# Side-chain chemistry at a basic surface of YhbY

A surface rich in lysine and arginine poses a particular problem for a binder. Its charged groups are flexible and well solvated, so any pairing with them competes with water, while the nonpolar area available for burial is scattered among them. The site examined here, on the ribosome assembly RNA-binding protein YhbY, was such a surface, and the binder was a helical miniprotein of 90 residues. All structures and binding effects described below were computed, and none was measured.

Target sequence: MSLSQAQKKAFRSIGHHLDPVVTVSENGLSEGVIAELNRALSDHELVKVKLALPERDDRTAMLEELVAASGGELVQKIGKVALLYRHNPKGNPKLSNIKRFEEHHGRR

Starting binder sequence: SRRFYRRLLRRRLRNRQFRKIVRRVLRILRRMAREGPVTTDDLQSEVVDDDEFNDLVYDYHEDNDDDHFDKLVYFVVEEIVERYEEAVNQ

Structure prediction before any mutation:
Amino acid sequence: MSLSQAQKKAFRSIGHHLDPVVTVSENGLSEGVIAELNRALSDHELVKVKLALPERDDRTAMLEELVAASGGELVQKIGKVALLYRHNPKGNPKLSNIKRFEEHHGRR
Amino acid sequence: SRRFYRRLLRRRLRNRQFRKIVRRVLRILRRMAREGPVTTDDLQSEVVDDDEFNDLVYDYHEDNDDDHFDKLVYFVVEEIVERYEEAVNQ
């Protein structure tokens, strides 16, 4: 299920505080980078990645590959950083960047 | 950290490409403000989806390596909304 506009807005508000968990460089999208991204998405659901590539066409192509490989959804992209989301209903809520925020607001 | 980003913003405003980015954010705010009050999060969400903003940001990063850029953009959005709110409430 795609994110609603309200969900994207809320996730962007949370996401600007995050530091990148993964940096993708000119070395490309290695199996190790994919594994770390999948781990981060499973644990935190909302993650920031850095695209350390000098050419913008390369950054655009890499971001498309990241989305495809992770099964995540692009929430935001600003320059060389992107915010990705992947729901994990079986995850630990205390690790989730989404559910930790919701815990303080009491929503169901 | 507000002091850090305020000092950083002053330095970045010397860059013509960065000034174009700020002017685009202001134009987006003015457009949205015609339809009602605008929050920081509303403006941020509209800005990051804006095609012209994204083109200007791509152009900026061809010549500049700015590790603070995404957080600095959020700071700019906050400052612009705050200034707008002050002007409207006078």

In the starting model, binder helix 3 lay against the target's helical residues Lys9 and Arg12 and reached Gln76 and Ile78 on a strand. Helix 4 met target Arg56 and Lys80, and helix 5 met His16, Asp19, Lys48, Ile78 and Val81. Each variant carried one binder mutation and was compared with the incumbent, the best design up to that point.

## Aromatic and acidic positions on helices 4 and 5

Computationally, the binder carrying Y74H bound less favorably than the incumbent, which was the starting design. Tyr74, on binder helix 5, had rested against target His16. The histidine variant gave no reliable bound structure, so the effect of its smaller, more polar ring could not be traced to particular contacts.

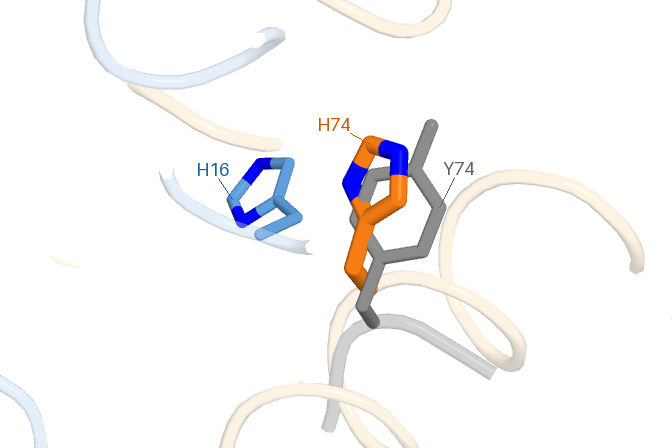
The Y74H mutation near target His16, with the old side chain in gray, the new one in orange and target residues in blue. Here and below, any dashes link polar atoms that lie close in one sampled model; the text follows the consensus of the predictions, so the two can differ.

The D59Y variant was predicted to bind more weakly than the incumbent. Asp59, on binder helix 4, had made no persistent contact with the target, and the tyrosine variant could not be placed with confidence. Removing a negative charge near a basic surface may have mattered, but the contacts offered no explanation.

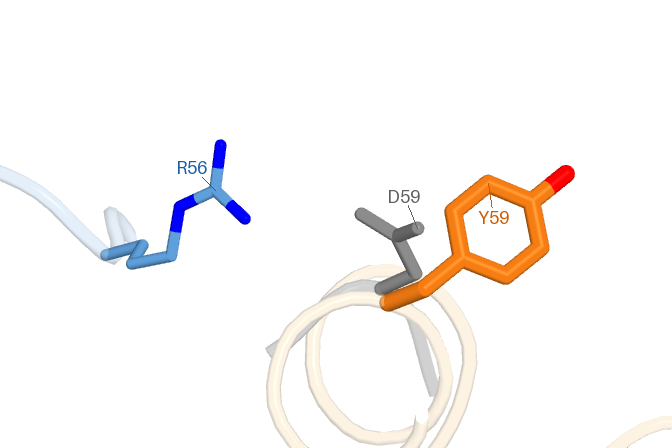
The D59Y mutation, shown with target Arg56.

The computed effect of Y58I on binding was unfavorable. Tyr58, also on binder helix 4, had lain against target Arg56, whereas the isoleucine variant had no dependable binding geometry. A branched aliphatic group offers neither a ring face nor a charge to an arginine, which may account for the decline. The starting design remained the incumbent.

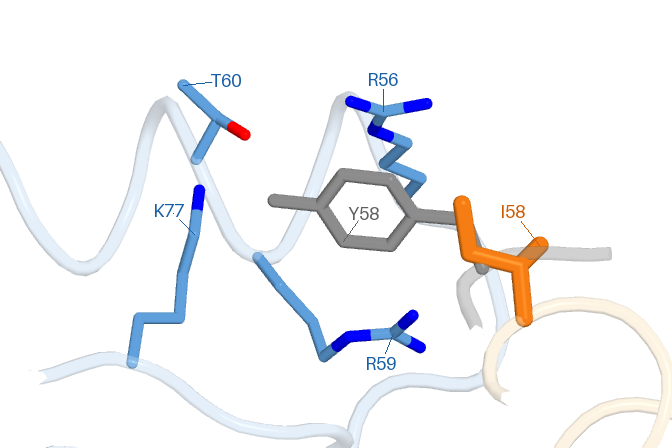
The Y58I mutation among target Arg56, Arg59, Thr60 and Lys77.

## Helix 3 between the target's helix and strand

When Q44Y was modeled, it appeared to enhance binding greatly. Gln44, on binder helix 3, had only grazed target Gln76 and Ile78. Tyrosine packed against both, extended to Arg12 and His16, and formed a hydrogen bond with Gln76. Nearby, binder Ser45 gained contact with target Lys9, while Val48 lost its contact with Gln76. The broad ring probably filled an underused space between the target's helix and strand. This variant became the incumbent.

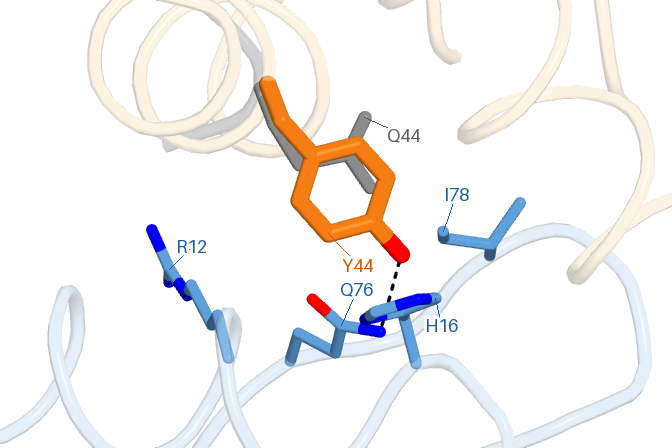
The Q44Y mutation among target Arg12, His16, Gln76 and Ile78.

## Helix 4 beside Arg56 and Lys77

For predicted binding to the target, N54D was beneficial. Asn54, on binder helix 4, had made only marginal contact with target Arg56 and Lys77, and aspartate formed salt bridges with both. Because the two side chains are nearly identical in size and shape, the gain was most plausibly due to the added negative charge. The mutation was carried forward with Q44Y.

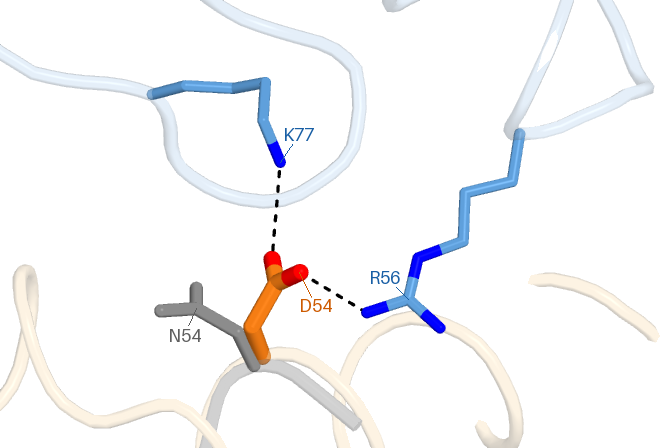
The N54D mutation beside target Arg56 and Lys77.

## The side chain facing Gln76 and Ile78

Predicted affinity for the Y44F variant stayed about the same. Phenylalanine preserved the binder's packing against target Arg12, Gln76 and Ile78 but, lacking a hydroxyl, lost the hydrogen bond to Gln76. This suggested that the ring supplied most of the benefit at this position. The incumbent kept its tyrosine.

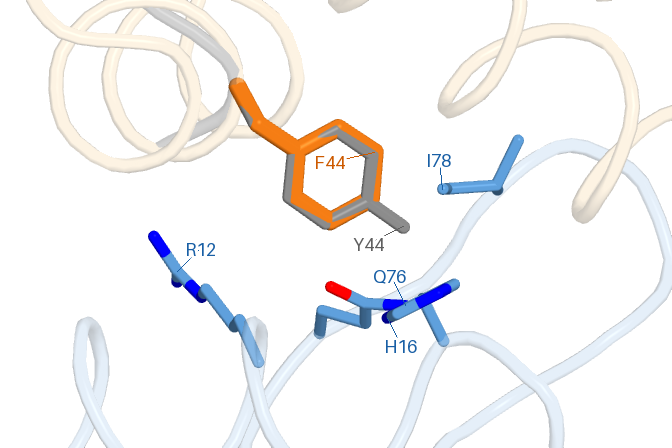
The Y44F mutation, shown with target Arg12, His16, Gln76 and Ile78.

In the calculations, the binder carrying Y44N bound less well than the incumbent. Asparagine only brushed target Arg12 and Gln76, losing both the packing on Ile78 and the hydrogen bond. Like the original glutamine, this amide seemed unable to occupy the space that a ring filled.

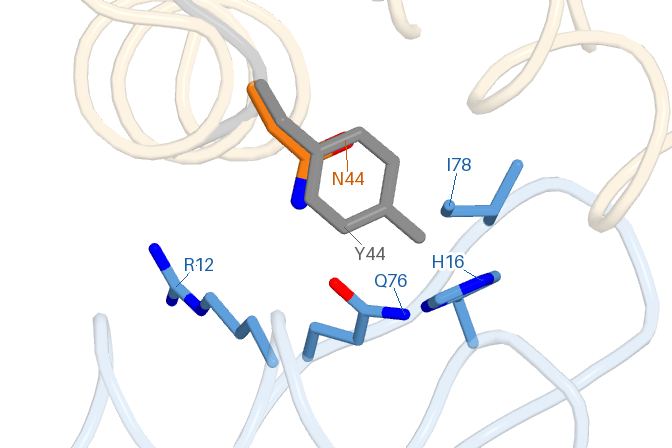
The Y44N mutation, shown with target Arg12, His16, Gln76 and Ile78.

## Helix 4 and the adjoining loop

The Y58E variant was predicted to bind more strongly than the incumbent. Glutamate retained the packing on target Arg56 that tyrosine had provided and added salt bridges with Arg59 and Lys77. Binder Val73 also came into contact with target Ile78. Given the earlier isoleucine result, the gain probably came from placing a carboxylate in this basic cluster, and not simply from removing the ring. The new incumbent carried Q44Y, N54D and Y58E.

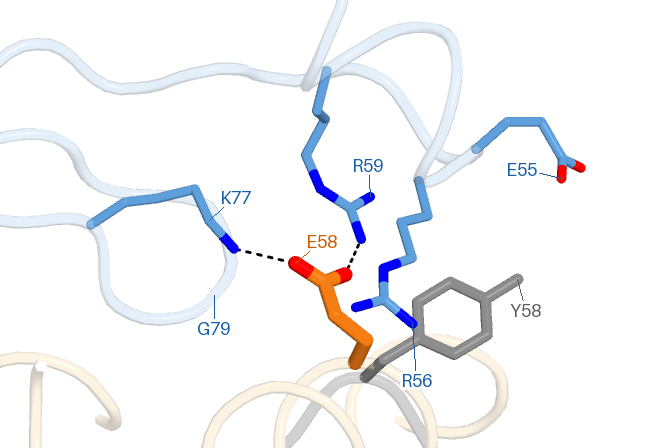
The Y58E mutation among target Glu55, Arg56, Arg59, Lys77 and Gly79.

The computed effect of D67Q on binding was essentially nil. Asp67, in the binder loop between helices 4 and 5, had formed a salt bridge with target Lys50, and glutamine made no lasting contact in its place. An ion pair on a loop may gain little over the solvation it displaces. The incumbent was unchanged.

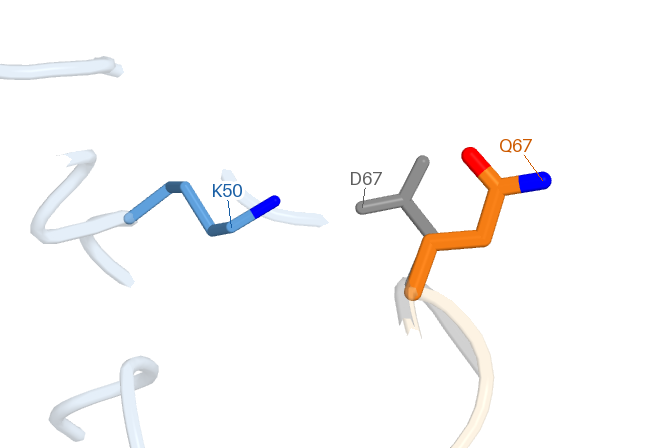
The D67Q mutation near target Lys50.

## Helix 3 along Lys9, Arg12 and Ser13

Modeling of Y44L indicated that it severely impaired binding. Where tyrosine had packed against target Arg12, His16, Gln76 and Ile78, leucine made only glancing contact with Arg12, Gln76 and Ile78. Binder Asp41 also lost its hydrogen bond to target Ser13, and Ser45 lost its packing on Lys9 and its backbone hydrogen bond with Arg12. Hydrophobicity alone thus seemed insufficient: the reach and flat shape of a ring apparently helped to seat helix 3.

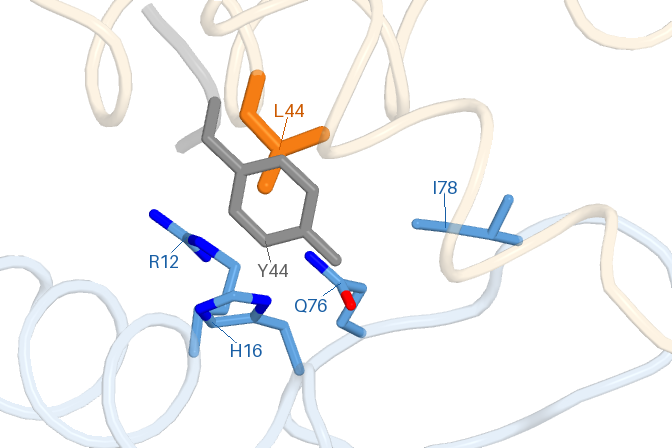
The Y44L mutation among target Arg12, His16, Gln76 and Ile78.

For modeled binding, D41E was inconsequential. Asp41, on binder helix 3, had packed against target Ser13 and formed a hydrogen bond with it, while the longer glutamate only skimmed Lys9 and Ser13. Either the hydrogen bond was worth little or the retained charge was what mattered. Asp41 stayed in the incumbent.

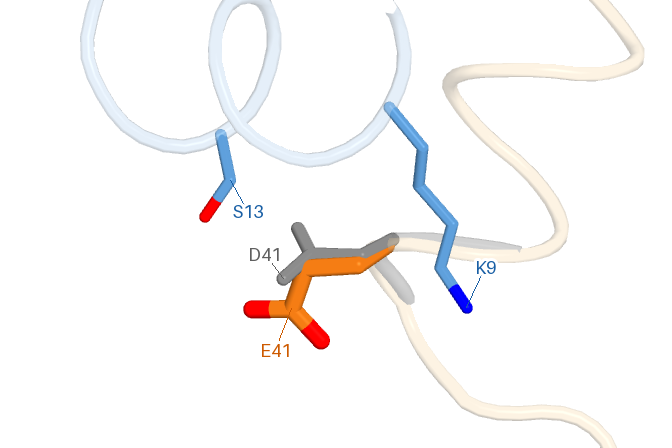
The D41E mutation near target Lys9 and Ser13.

## Helix 5 against His16

Predicted affinity for the Y74N variant went down. Asparagine still packed against target His16 and added a hydrogen bond to it, but contacts weakened along binder helix 3. Asp41 lost its hydrogen bond to target Ser13, Tyr44 its packing on Ile78, and Ser45 its packing on Lys9. The local gain apparently did not offset these wider losses.

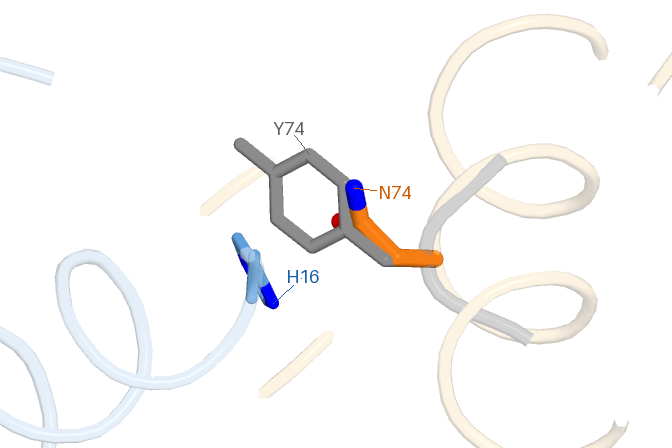
The Y74N mutation beside target His16.

Computationally, the binder carrying Y74S bound far less favorably than the incumbent. Serine likewise touched target His16 and formed a hydrogen bond with it. However, binder Ser45 lost its packing on target Lys9 and a hydrogen bond to Arg12, and binder Lys71 lost its hydrogen bond to the backbone of target His17. So small a side chain may have let the binder shift on the surface.

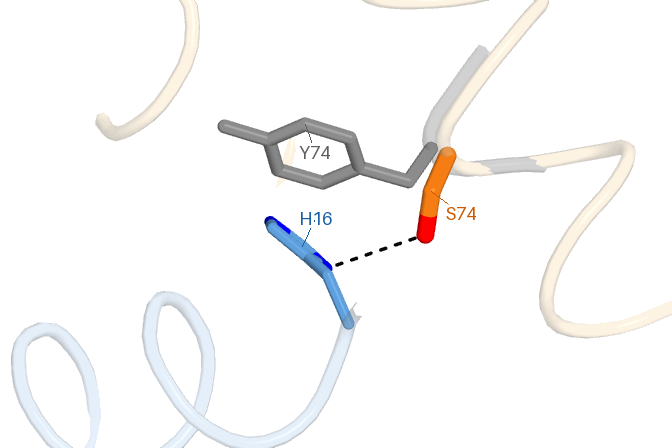
The Y74S mutation beside target His16.

The Y74D variant was predicted to bind much more weakly than the incumbent. Aspartate scarcely reached target His16. Binder Tyr44 lost contact with target Ile78, and Ser45 lost its packing on Lys9 and its backbone hydrogen bond with Arg12. Histidine, asparagine, serine and aspartate are all smaller and more polar than tyrosine, so its large ring probably helped to hold the binder in position. None of these replacements was kept.

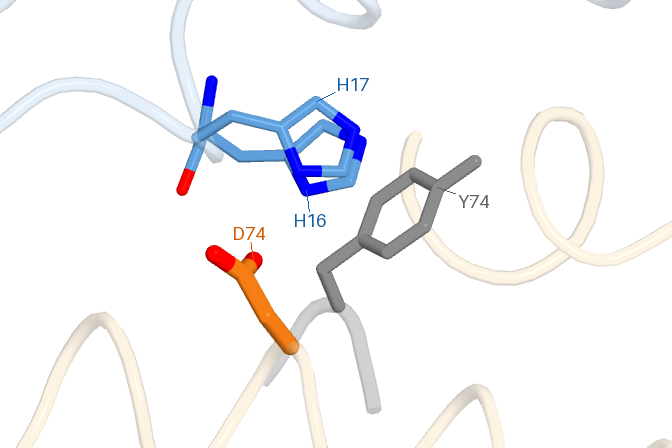
The Y74D mutation near target His16 and His17.

## Helix 3 around Arg12

The computed effect of D49W on binding was strongly unfavorable. Asp49, on binder helix 3, had formed a salt bridge with target Arg12, and tryptophan merely packed against that residue. Binder Tyr44 lost contact with target His16, and Ser45 lost its packing on Lys9 and its backbone hydrogen bond with Arg12. The missing charge, the added bulk or both could have unsettled the helix.

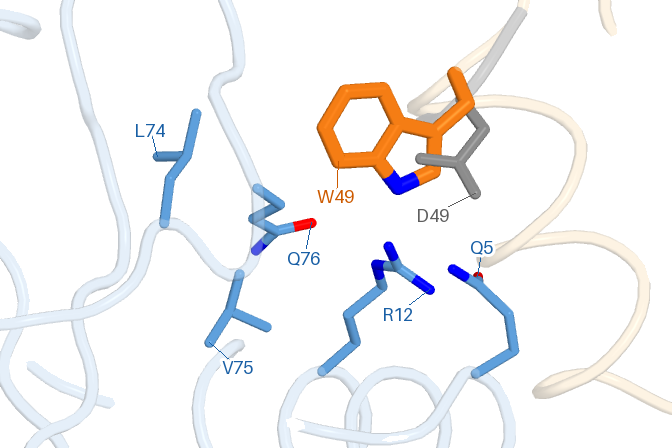
The D49W mutation among target Gln5, Arg12, Leu74, Val75 and Gln76.

When S45R was modeled, it appeared to impair binding sharply. Binder Ser45 had sat against target Lys9 and formed hydrogen bonds with Arg12, including one involving backbone. Arginine kept only a faint contact with Arg12, while binder Tyr44 and Val73 lost their packing on target His16 and Ile78, respectively. A long cation between basic residues probably introduced both crowding and repulsion.

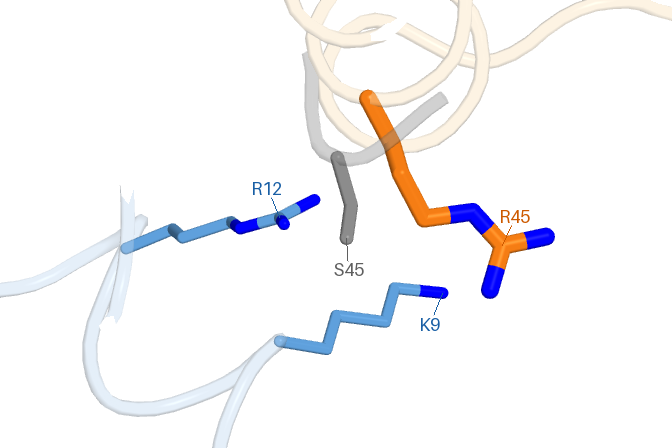
The S45R mutation near target Lys9 and Arg12.

## Carboxylates facing the target's strands

For predicted binding, D70I was very harmful. Asp70, on binder helix 5, had formed a salt bridge with target Lys48 and packed on Val81. Isoleucine packed against His16, Ile78 and Val81 but gave up the salt bridge, and binder Tyr44 lost its hold on Gln76 and Ile78. The new nonpolar contacts seemed to come at the expense of both the ion pair and the fit of the neighboring ring.

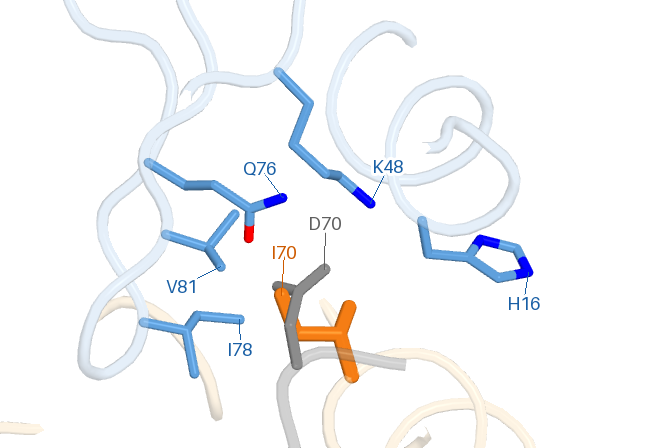
The D70I mutation among target His16, Lys48, Gln76, Ile78 and Val81.

Predicted affinity for the E58D variant was about unchanged. Aspartate preserved the packing on target Arg56 and the salt bridges with Arg59 and Lys77. Binder Asp59 and Glu62 gained salt bridges with Arg56 as Asp54 lost its own, and Val73 lost contact with target Ile78. The basic cluster appeared to accept either carboxylate by exchanging partners. Glu58 was retained.

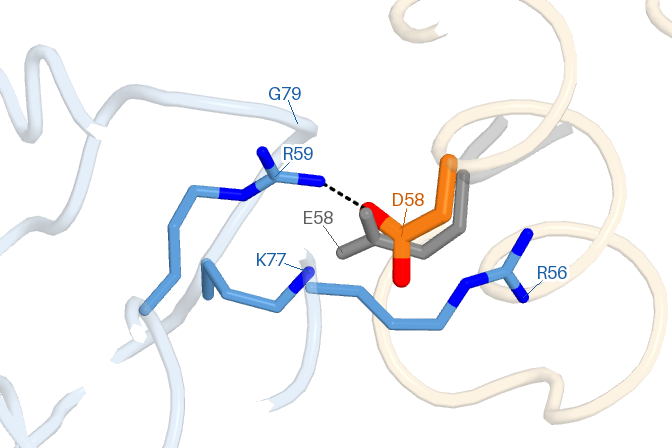
The E58D mutation among target Arg56, Arg59, Lys77 and Gly79.

## What the site asked of a binder

The best design overall carried Q44Y, N54D and Y58E. It was predicted to bind far better than the starting design, and its interface was modeled with confidence.

Final binder sequence: SRRFYRRLLRRRLRNRQFRKIVRRVLRILRRMAREGPVTTDDLYSEVVDDDEFDDLVEDYHEDNDDDHFDKLVYFVVEEIVERYEEAVNQ

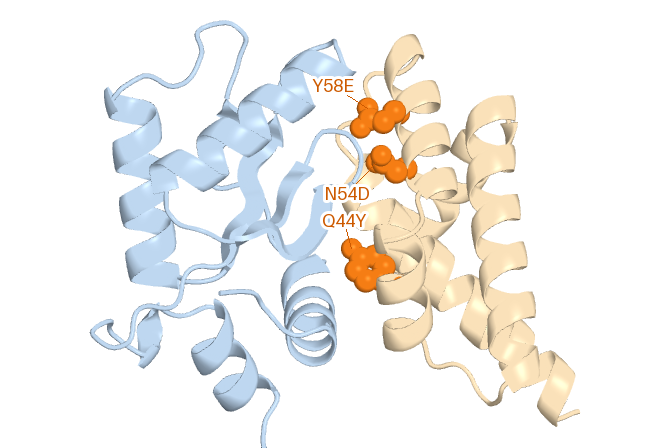
The final complex, with the target in pale blue, the binder in pale orange and the side chains that differ from the start as orange spheres.

The predictions favored aromatic rings at two binder positions. At position 44, tyrosine or phenylalanine covered target Arg12, Gln76 and Ile78, with the hydroxyl apparently optional. At position 74, tyrosine against target His16 outperformed every replacement tested, even those that added a hydrogen bond.

Around these rings, the predictions favored carboxylates matched to specific target cations: Asp54 and either Glu58 or Asp58 at the cluster of Arg56, Arg59 and Lys77, Asp49 at Arg12, and Asp70 at Lys48. They also favored the small, neutral Ser45 beside target Lys9 and Arg12. Binder positions 41 and 67 each tolerated the one conservative change tried.

The models argued against amides or leucine at position 44, smaller polar residues at 74, and a bulky cation at 45. They also disfavored isoleucine at 58 and the exchange of aspartate for a hydrophobic or aromatic residue at 49, 59 or 70, even where that exchange created new packing.